# Designing a minibinder for a Bacteroidales PIN domain-containing protein

The target is a PIN domain-containing protein from Bacteroidales.

Target sequence: MKHYFVDTNVVIDMLADREGYADAACELFDAAGRGEVHLSICALSYSTIYYILRKYAGKENAISSLRDLTDYVSILPVDAEVIRKALYSEFSDYEDAIQHYAALQDASVEGIITRNIKDYEAVI

Starting binder: MLRIRVTARYREDSDGRGRYFLFVRVEDEDGNDVLPAIVFLNPSPDEVPELAAFFRSLFASLLR

Folding the sequences together gives this model.
């Protein structure tokens, strides 16, 4: 089974039902639910998602959504090496850099799914 | 009409280890990204056709 890392924004597209974006995100997570793909997200993404969902739906619903998410994704660690690499990278968005290096640190990750591909191409 | 764009980049990290990055994305007629894109990390040449097919199947209902 192929293993892909998912950008925080794609997760939020589904959880917040973002118009124009939610359908693609839901297709991705449906495939994960069917066991066709293994998905992972950065540990830092949970903090970002909580902050955003809390504003939309309150603390209890945000936590419930994050608990449900753990059935669809594994969580990749952020250690000091990831942080250091991100700090010295050319990424314009530091959080994107952290996600990139967290994904690269796990040898089983075969790809990164993102809505920010143009900025990714500019750095890589 | 939606257009699939595929590009490849080779990069060496600070340890001298090289990786290929295969970028697969979908653009509308104005060049806007309309679906999540995938950056494949160091794919083997044998995997590339399967990766393209996987990308198409993943979003098949949204591609016409």
């Amino acid at each position: 089974m192929k293993h892909y890392f998912v950008d925080t924004n794609v997760v939020i597209d589904m959880l917040a039902d973002r118009e124009g974006y939610a359908d693609a995100a839901c297709e991705l997570f449906d495939a994960a639910g069917r066991g066709e793909v293994h998905l992972s997200i950065c540990a830092l993404s949970y903090s970002t998602i909580y902050y955003i969902l809390r504003k939309y739906a309150g603390k209890e619903n945000a936590i419930s959504s994050l608990r449900d998410l753990t059935d669809y994704v594994s969580i990749l660690p952020v250690d000091a090496e990831v942080i250091r690499k991100a700090l010295y990278s050319e990424f314009s968005d530091y959080e994107d850099a952290i996600q990139h290096y967290a994904a690269l640190q796990d040898a089983s990750v075969e790809g990164i799914i993102t809505r920010n591909i143009k900025d990714y191409e500019a750095v890589i | 009409m939606l257009r699939i764009r595929v590009t490849a980049r080779y990069r060496e990290d600070s340890d001298g280890r090289g990786r290929y990055f295969l970028f697969v994305r979908v653009e509308d007629e104005d060049g806007n990204d309309v679906l999540p894109a995938i950056v494949f990390l160091n794919p083997s040449p044998d995997e590339v056709p399967e990766l393209a097919a996987f990308f198409r199947s993943l979003f098949a209902s949204l591609l016409r």

All structures and binding effects here are computed, not measured.

## The helix and the sheet

Round 1 tries F54L. Modeling suggests that the binder keeps about the same affinity, so the parent sequence, the best design so far, stays unchanged. From the binder's helix, F54 rests against target Y4 and V37, while leucine touches K2 and Y4. A smaller hydrophobic side chain seems adequate here.

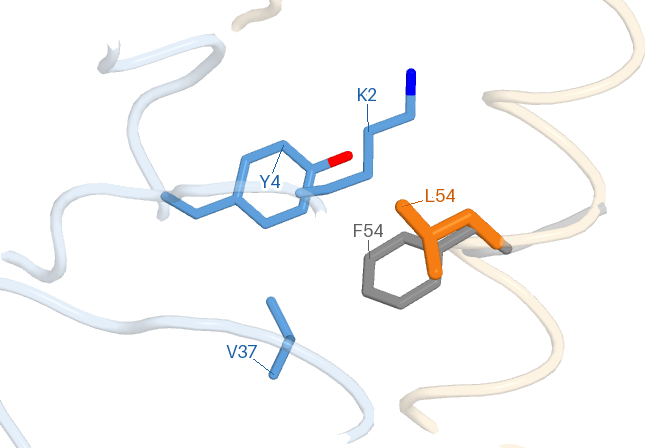
F54L beside target K2, Y4 and V37, with the old side chain gray, the new one orange and target residues blue. The close-ups each come from a single predicted structure, whose polar contacts are dashed; the description keeps to bonds found in a majority of the models.

In round 2, the S14P+L41F variant is predicted to outperform the parent sequence, and both swaps carry forward. In a binder loop, proline meets target Y101, where serine had no steady contact. On the third strand, F41 keeps leucine's backbone hydrogen bond to target E110 and its packing against L104 and V109 through I112, and also reaches A103. Binder D15 gains a salt bridge to target K85. Added nonpolar contact may explain the gain, but neither swap can claim it alone.

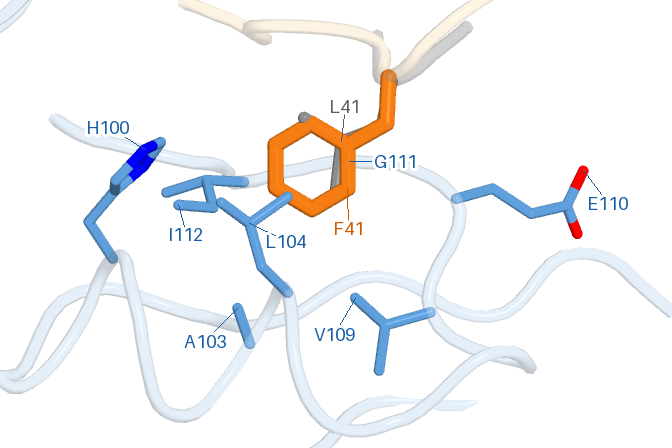
L41F among target H100, A103, L104 and V109 through I112.

With F21M+F23Y in place in round 3, predicted binding is far weaker, and the pair is dropped. Both sit on the binder's second strand. F21 lies against target H100 and I124, whereas methionine only grazes H100. Binder Y23 keeps target I117, Y120 and E121 and adds a hydrogen bond to the Y120 backbone, but also lets go of I124. The lost packing may outweigh the new bond.

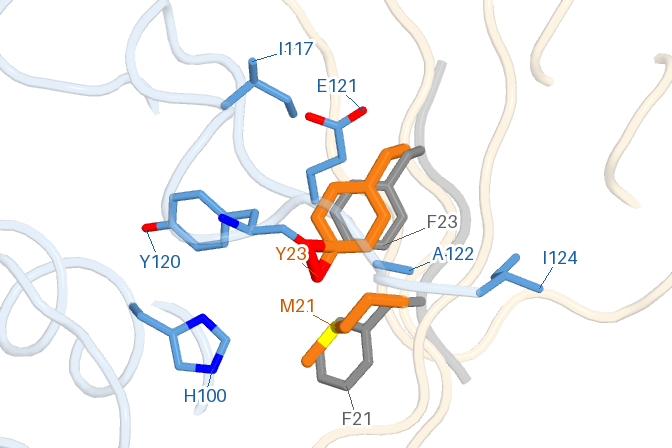
F21M+F23Y with target H100, I117, Y120, E121 and I124.

## Around the first strand

Round 4 brings R9E, and modeling suggests a loss of affinity, so arginine stays. R9 only brushes target E121 and I124, and glutamate is similarly distant from Y120 and E121. Placing a negative charge near the target's E121 is a likely cost.

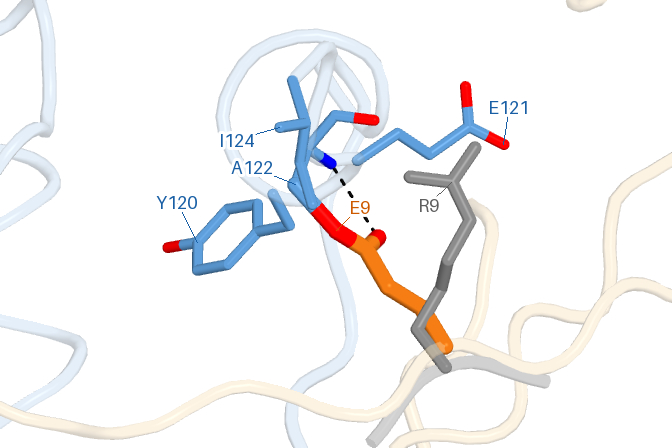
R9E near target Y120, E121 and I124.

The A8W variant of round 5 performs better in the predictions and becomes the parent sequence. Neither residue at this first-strand position makes steady contact with the target. Farther along the binder, D13 now meets target Y101, and P14 reaches target Y88 and S89. Tryptophan may help position that loop indirectly.

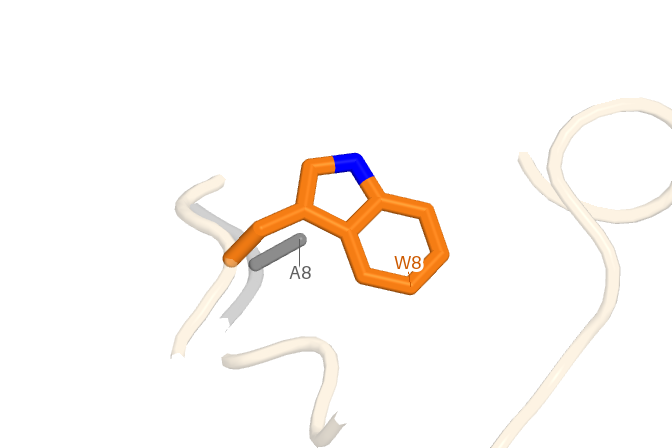
A8W, with no target residue close enough to draw.

With R11W+G31W+L62R in round 6, the binder is expected to bind less well, and none of the swaps is kept. Binder R11 touches target I124 and hydrogen-bonds to the Y120 backbone. Tryptophan spreads across target H100, Y101, V123 and I124 and bonds to the V123 backbone instead, while binder P14 loses target Y88, S89 and Y101. Near the binder's end, R62 gives up leucine's contact with target D23, and loop position 31 stays out of the interface. The bulky W11 may crowd the P14 loop, though its effect is not isolated.

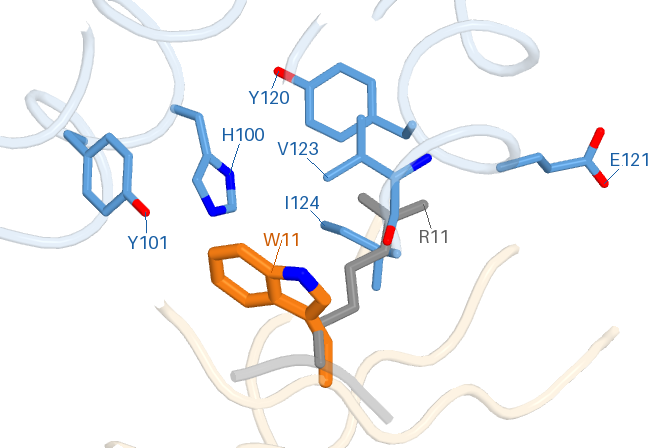
R11W among target H100, Y101, Y120, V123 and I124.

## The periphery

Round 7 tests N42M, and modeling suggests a large drop in affinity, so asparagine remains. Neither side chain holds a steady target contact, leaving the result unexplained by the interface. Asparagine may support the shape of the loop just after the binder's third strand.

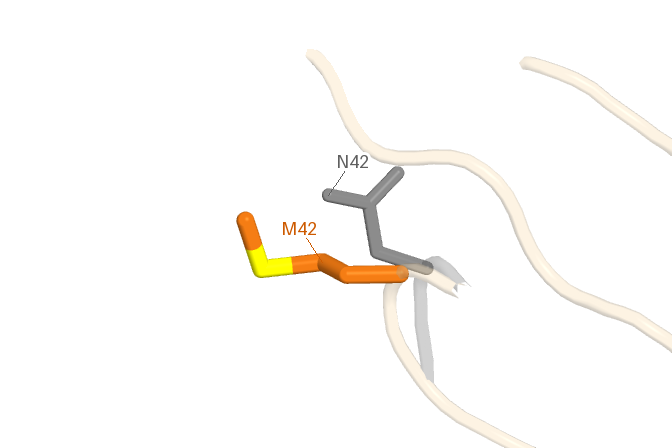
N42M, with no target residue near enough to show.

In round 8, the D30N+V48I variant is predicted to do worse than the parent sequence and is set aside. The binder's loop position 30 and helix position 48 lack steady target contacts before and after, so contacts offer no explanation.

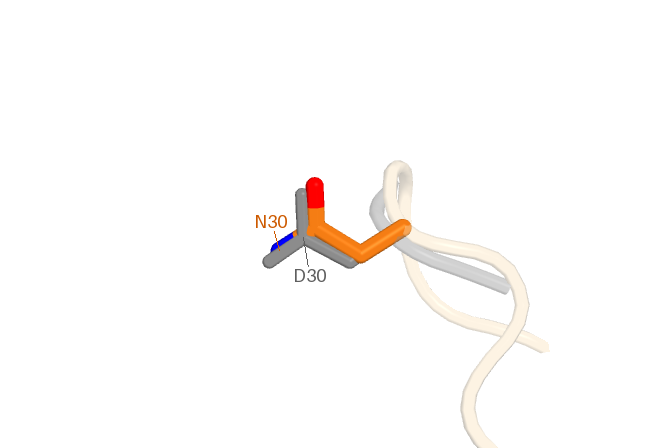
D30N, with no target residue within drawing distance.

## The paired strand and its neighbors

Round 9 combines E12P+V39L+L62F. The modeled binder loses much affinity, and the set is discarded. On the third strand, L39 keeps the backbone hydrogen bond to target I112 and adds packing against I112 and Y120. Binder F62 touches target D23, A24 and E27, as leucine did. Position 12 has no steady target contact, but binder D13 loses target Y101, and P14 loses target Y88 and S89. Proline lacks a backbone NH and may distort the first strand as it approaches this loop.

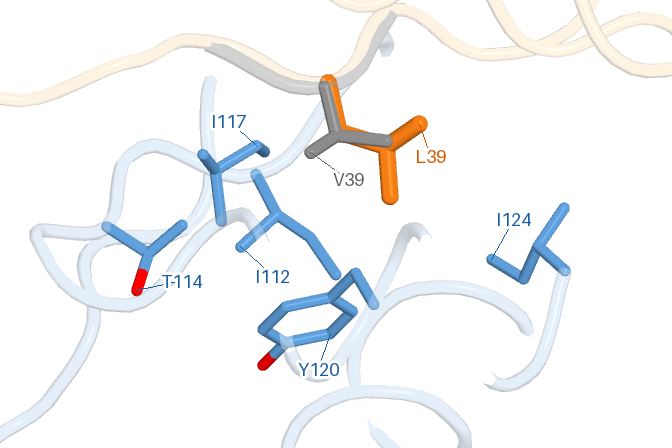
V39L beside target I112, T114, I117 and Y120.

Round 10's F54N variant falls below the parent sequence in predicted binding and is not kept. Phenylalanine's packing against target Y4 and V37 gives way to glancing contact with K2 and Y4. Binder L58 picks up target Y4 and V37, while binder I38 loses Y4. Since leucine was tolerated, this position appears to need hydrophobicity more than an aromatic ring.

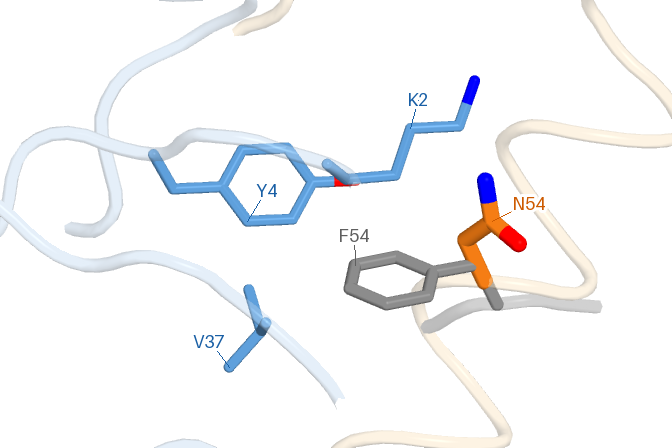
F54N near target K2, Y4 and V37.

With T7V+R9K+V39L in round 11, weaker binding is expected, and the parent sequence stands. Binder position 7 skims target E121 either way. K9 settles against target I124, where arginine only brushed E121, and L39 again adds target I112 and Y120. These added contacts do not explain the loss. Both variants containing V39L fare poorly, but neither isolates it.

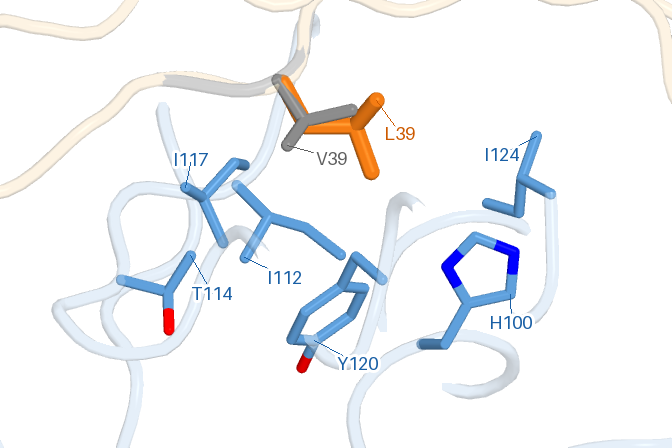
V39L with target H100, I112, Y120 and I124.

Round 12 makes F23V+F41H+S61K, and modeling suggests roughly unchanged affinity, so the swaps are not adopted. Binder V23 retains target I117 but loses Y120 and E121. H41 keeps the backbone bond to target E110 and much of phenylalanine's packing, and hydrogen-bonds to the V109 backbone. K61 trades serine's hydrogen bond to target E27 for packing, and binder R11 gains target F91 and D119. Gains may offset losses, and a ring at binder position 23 seems dispensable in this combination.

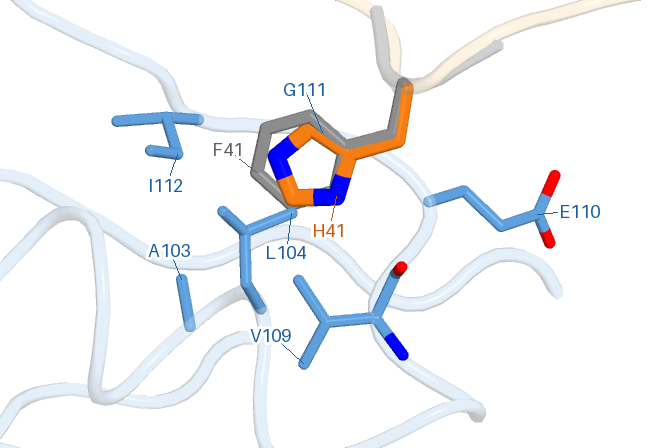
F41H among target A103, L104 and V109 through I112.

The F21L+D30R+F41L variant in round 13 is predicted to perform far worse and is dropped. Binder L21 loses target H100, and R30 makes no steady contact. L41 keeps its backbone bond but loses target A103, V109 and I112. Removing the rings probably thins the packing. As in round 3, replacing F21 accompanies a large loss, again alongside other changes.

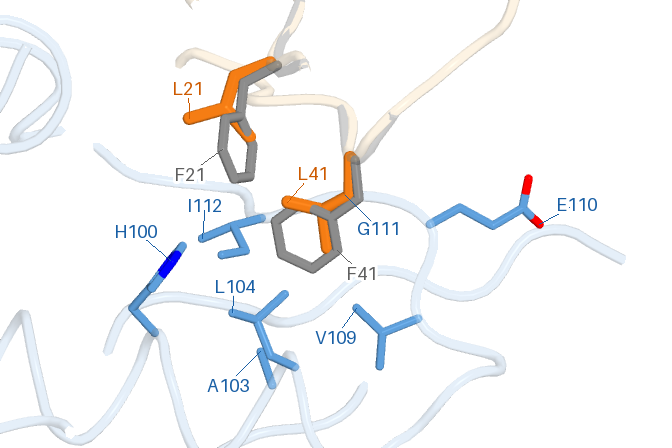
F21L+F41L with target H100, A103, L104 and V109 through I112.

With P36L in round 14, the binder is expected to bind more weakly, so proline stays. Just before the third strand, P36 rests on target V10 and A24. Leucine instead contacts T114 and I117, with a backbone hydrogen bond to T114. The binder shifts on the target: its L35 takes over V10 and A24, while its D13 and P14 lose contacts around target Y101, Y88 and S89. Proline's rigidity may hold an alignment that suits the wider interface.

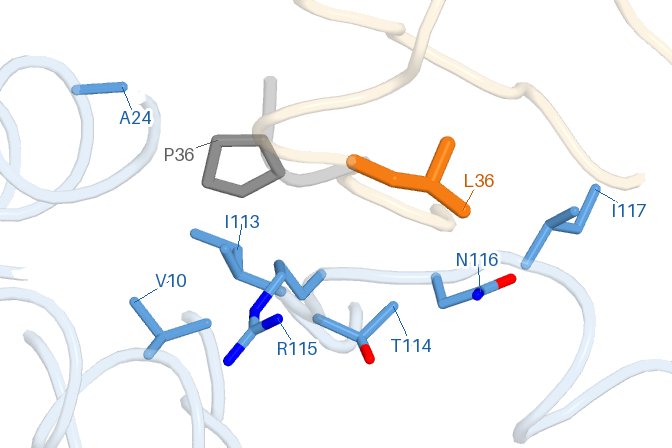
P36L near target V10, A24, T114 and I117.

Round 15 tries F23M+I38V+L58A. Modeling suggests a steep loss of affinity, and the parent sequence is retained. Binder M23 keeps target I117 and exchanges Y120 and E121 for I124, while V38 still meets target Y4 and I113. On the helix, L58 sat against target L28, but alanine hardly reaches E27 or L28. Reduced hydrophobic bulk may be responsible, though round 12 cautions against blaming the loss of F23 alone.

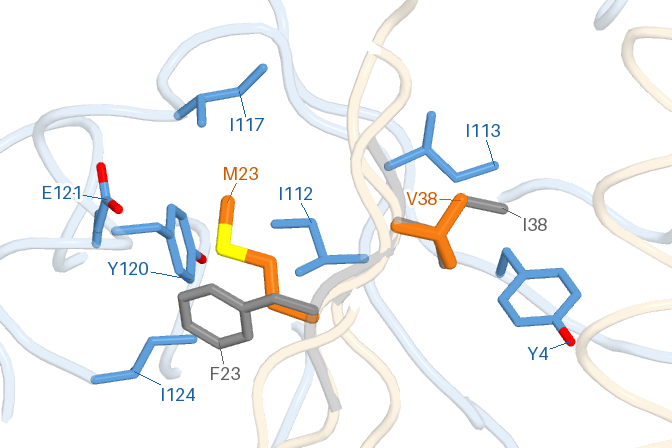
F23M+I38V with target Y4, I113, I117, Y120, E121 and I124.

## The helix and the chain ends

In round 16, the A52I+F54L+L62F variant is predicted to beat the parent sequence, and all three swaps carry forward. Binder position 52 remains without steady target contact. L54 trades target V37 for K2 while keeping Y4, and F62 covers target D23, A24 and E27 as leucine did. Binder L58 now reaches target V37, and the backbones of binder A60 and S61 hydrogen-bond to target E27. The helix and tail may seat better together. F54L alone was neutral earlier and L62F appeared in a losing set, so the credit goes to the combination.

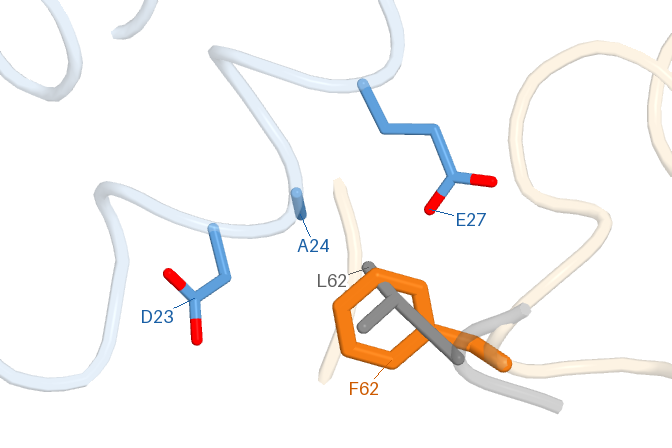
L62F against target D23, A24 and E27.

With M1R+R64Q in round 17, predicted binding is about the same, and the swaps are not kept. Neither terminal residue of the binder makes steady target contact before or after, which fits the neutral result.

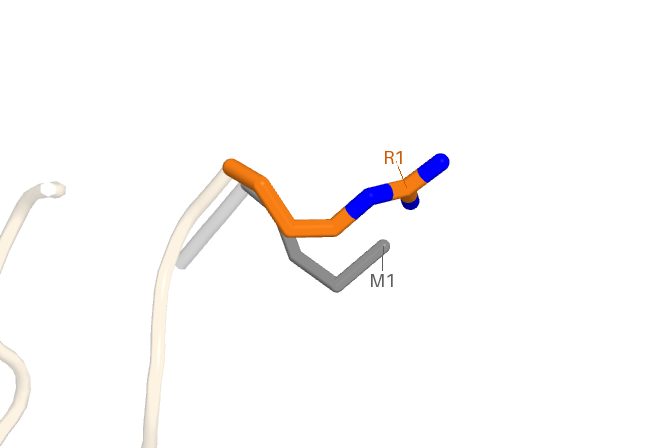
M1R, with no target residue close enough to appear.

## What the target wants

The best design carries A8W+S14P+L41F+A52I+F54L+L62F. It is predicted to bind far better than the start, with a confidently modeled interface.

Final binder: MLRIRVTWRYREDPDGRGRYFLFVRVEDEDGNDVLPAIVFFNPSPDEVPELIALFRSLFASFLR

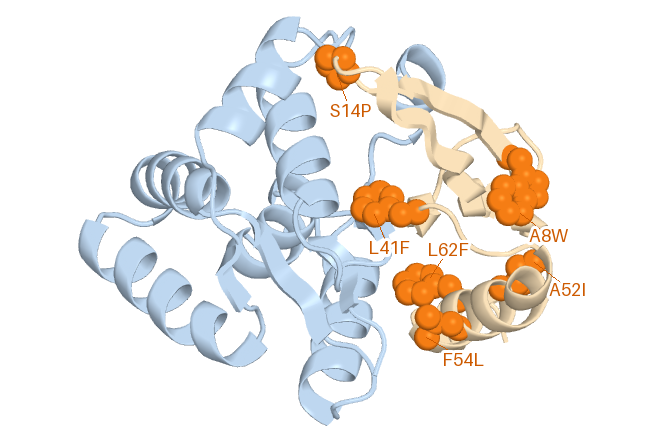
The final complex, with the target pale blue, the binder pale orange and side chains that differ from the start as orange spheres.

The predictions favor a binder strand whose A37, V39 and F41 pair backbone to backbone with target T114, I112 and E110. Hydrophobic side chains surround that pairing: binder I38 and F40 on target Y4, a ring at 41 beside target A103 and L104, and F21 on target H100 and I124. Binder F23 covers target I117 and Y120, though valine is tolerated in one combination. Near target E121, the favored binder keeps positive charge at R9 and at R25, which forms a salt bridge.

On one flank, the models favor a binder loop with D13, P14 and D15 lying against target K85, Y88, S89 and Y101, perhaps supported by binder W8. On the other, they favor leucine or phenylalanine at 54 against target Y4, L58 against target L28 and V37, and a nonpolar residue at 62 beside target A24.

The predictions argue against an acidic residue at binder position 9, a small polar one at 54, and the swaps P36L and N42M. Less directly, combined swaps warn against replacing F21, shrinking L58 or putting proline at 12. Extra contacts at one position do not reliably improve predicted binding, especially when the P14 loop loses its hold.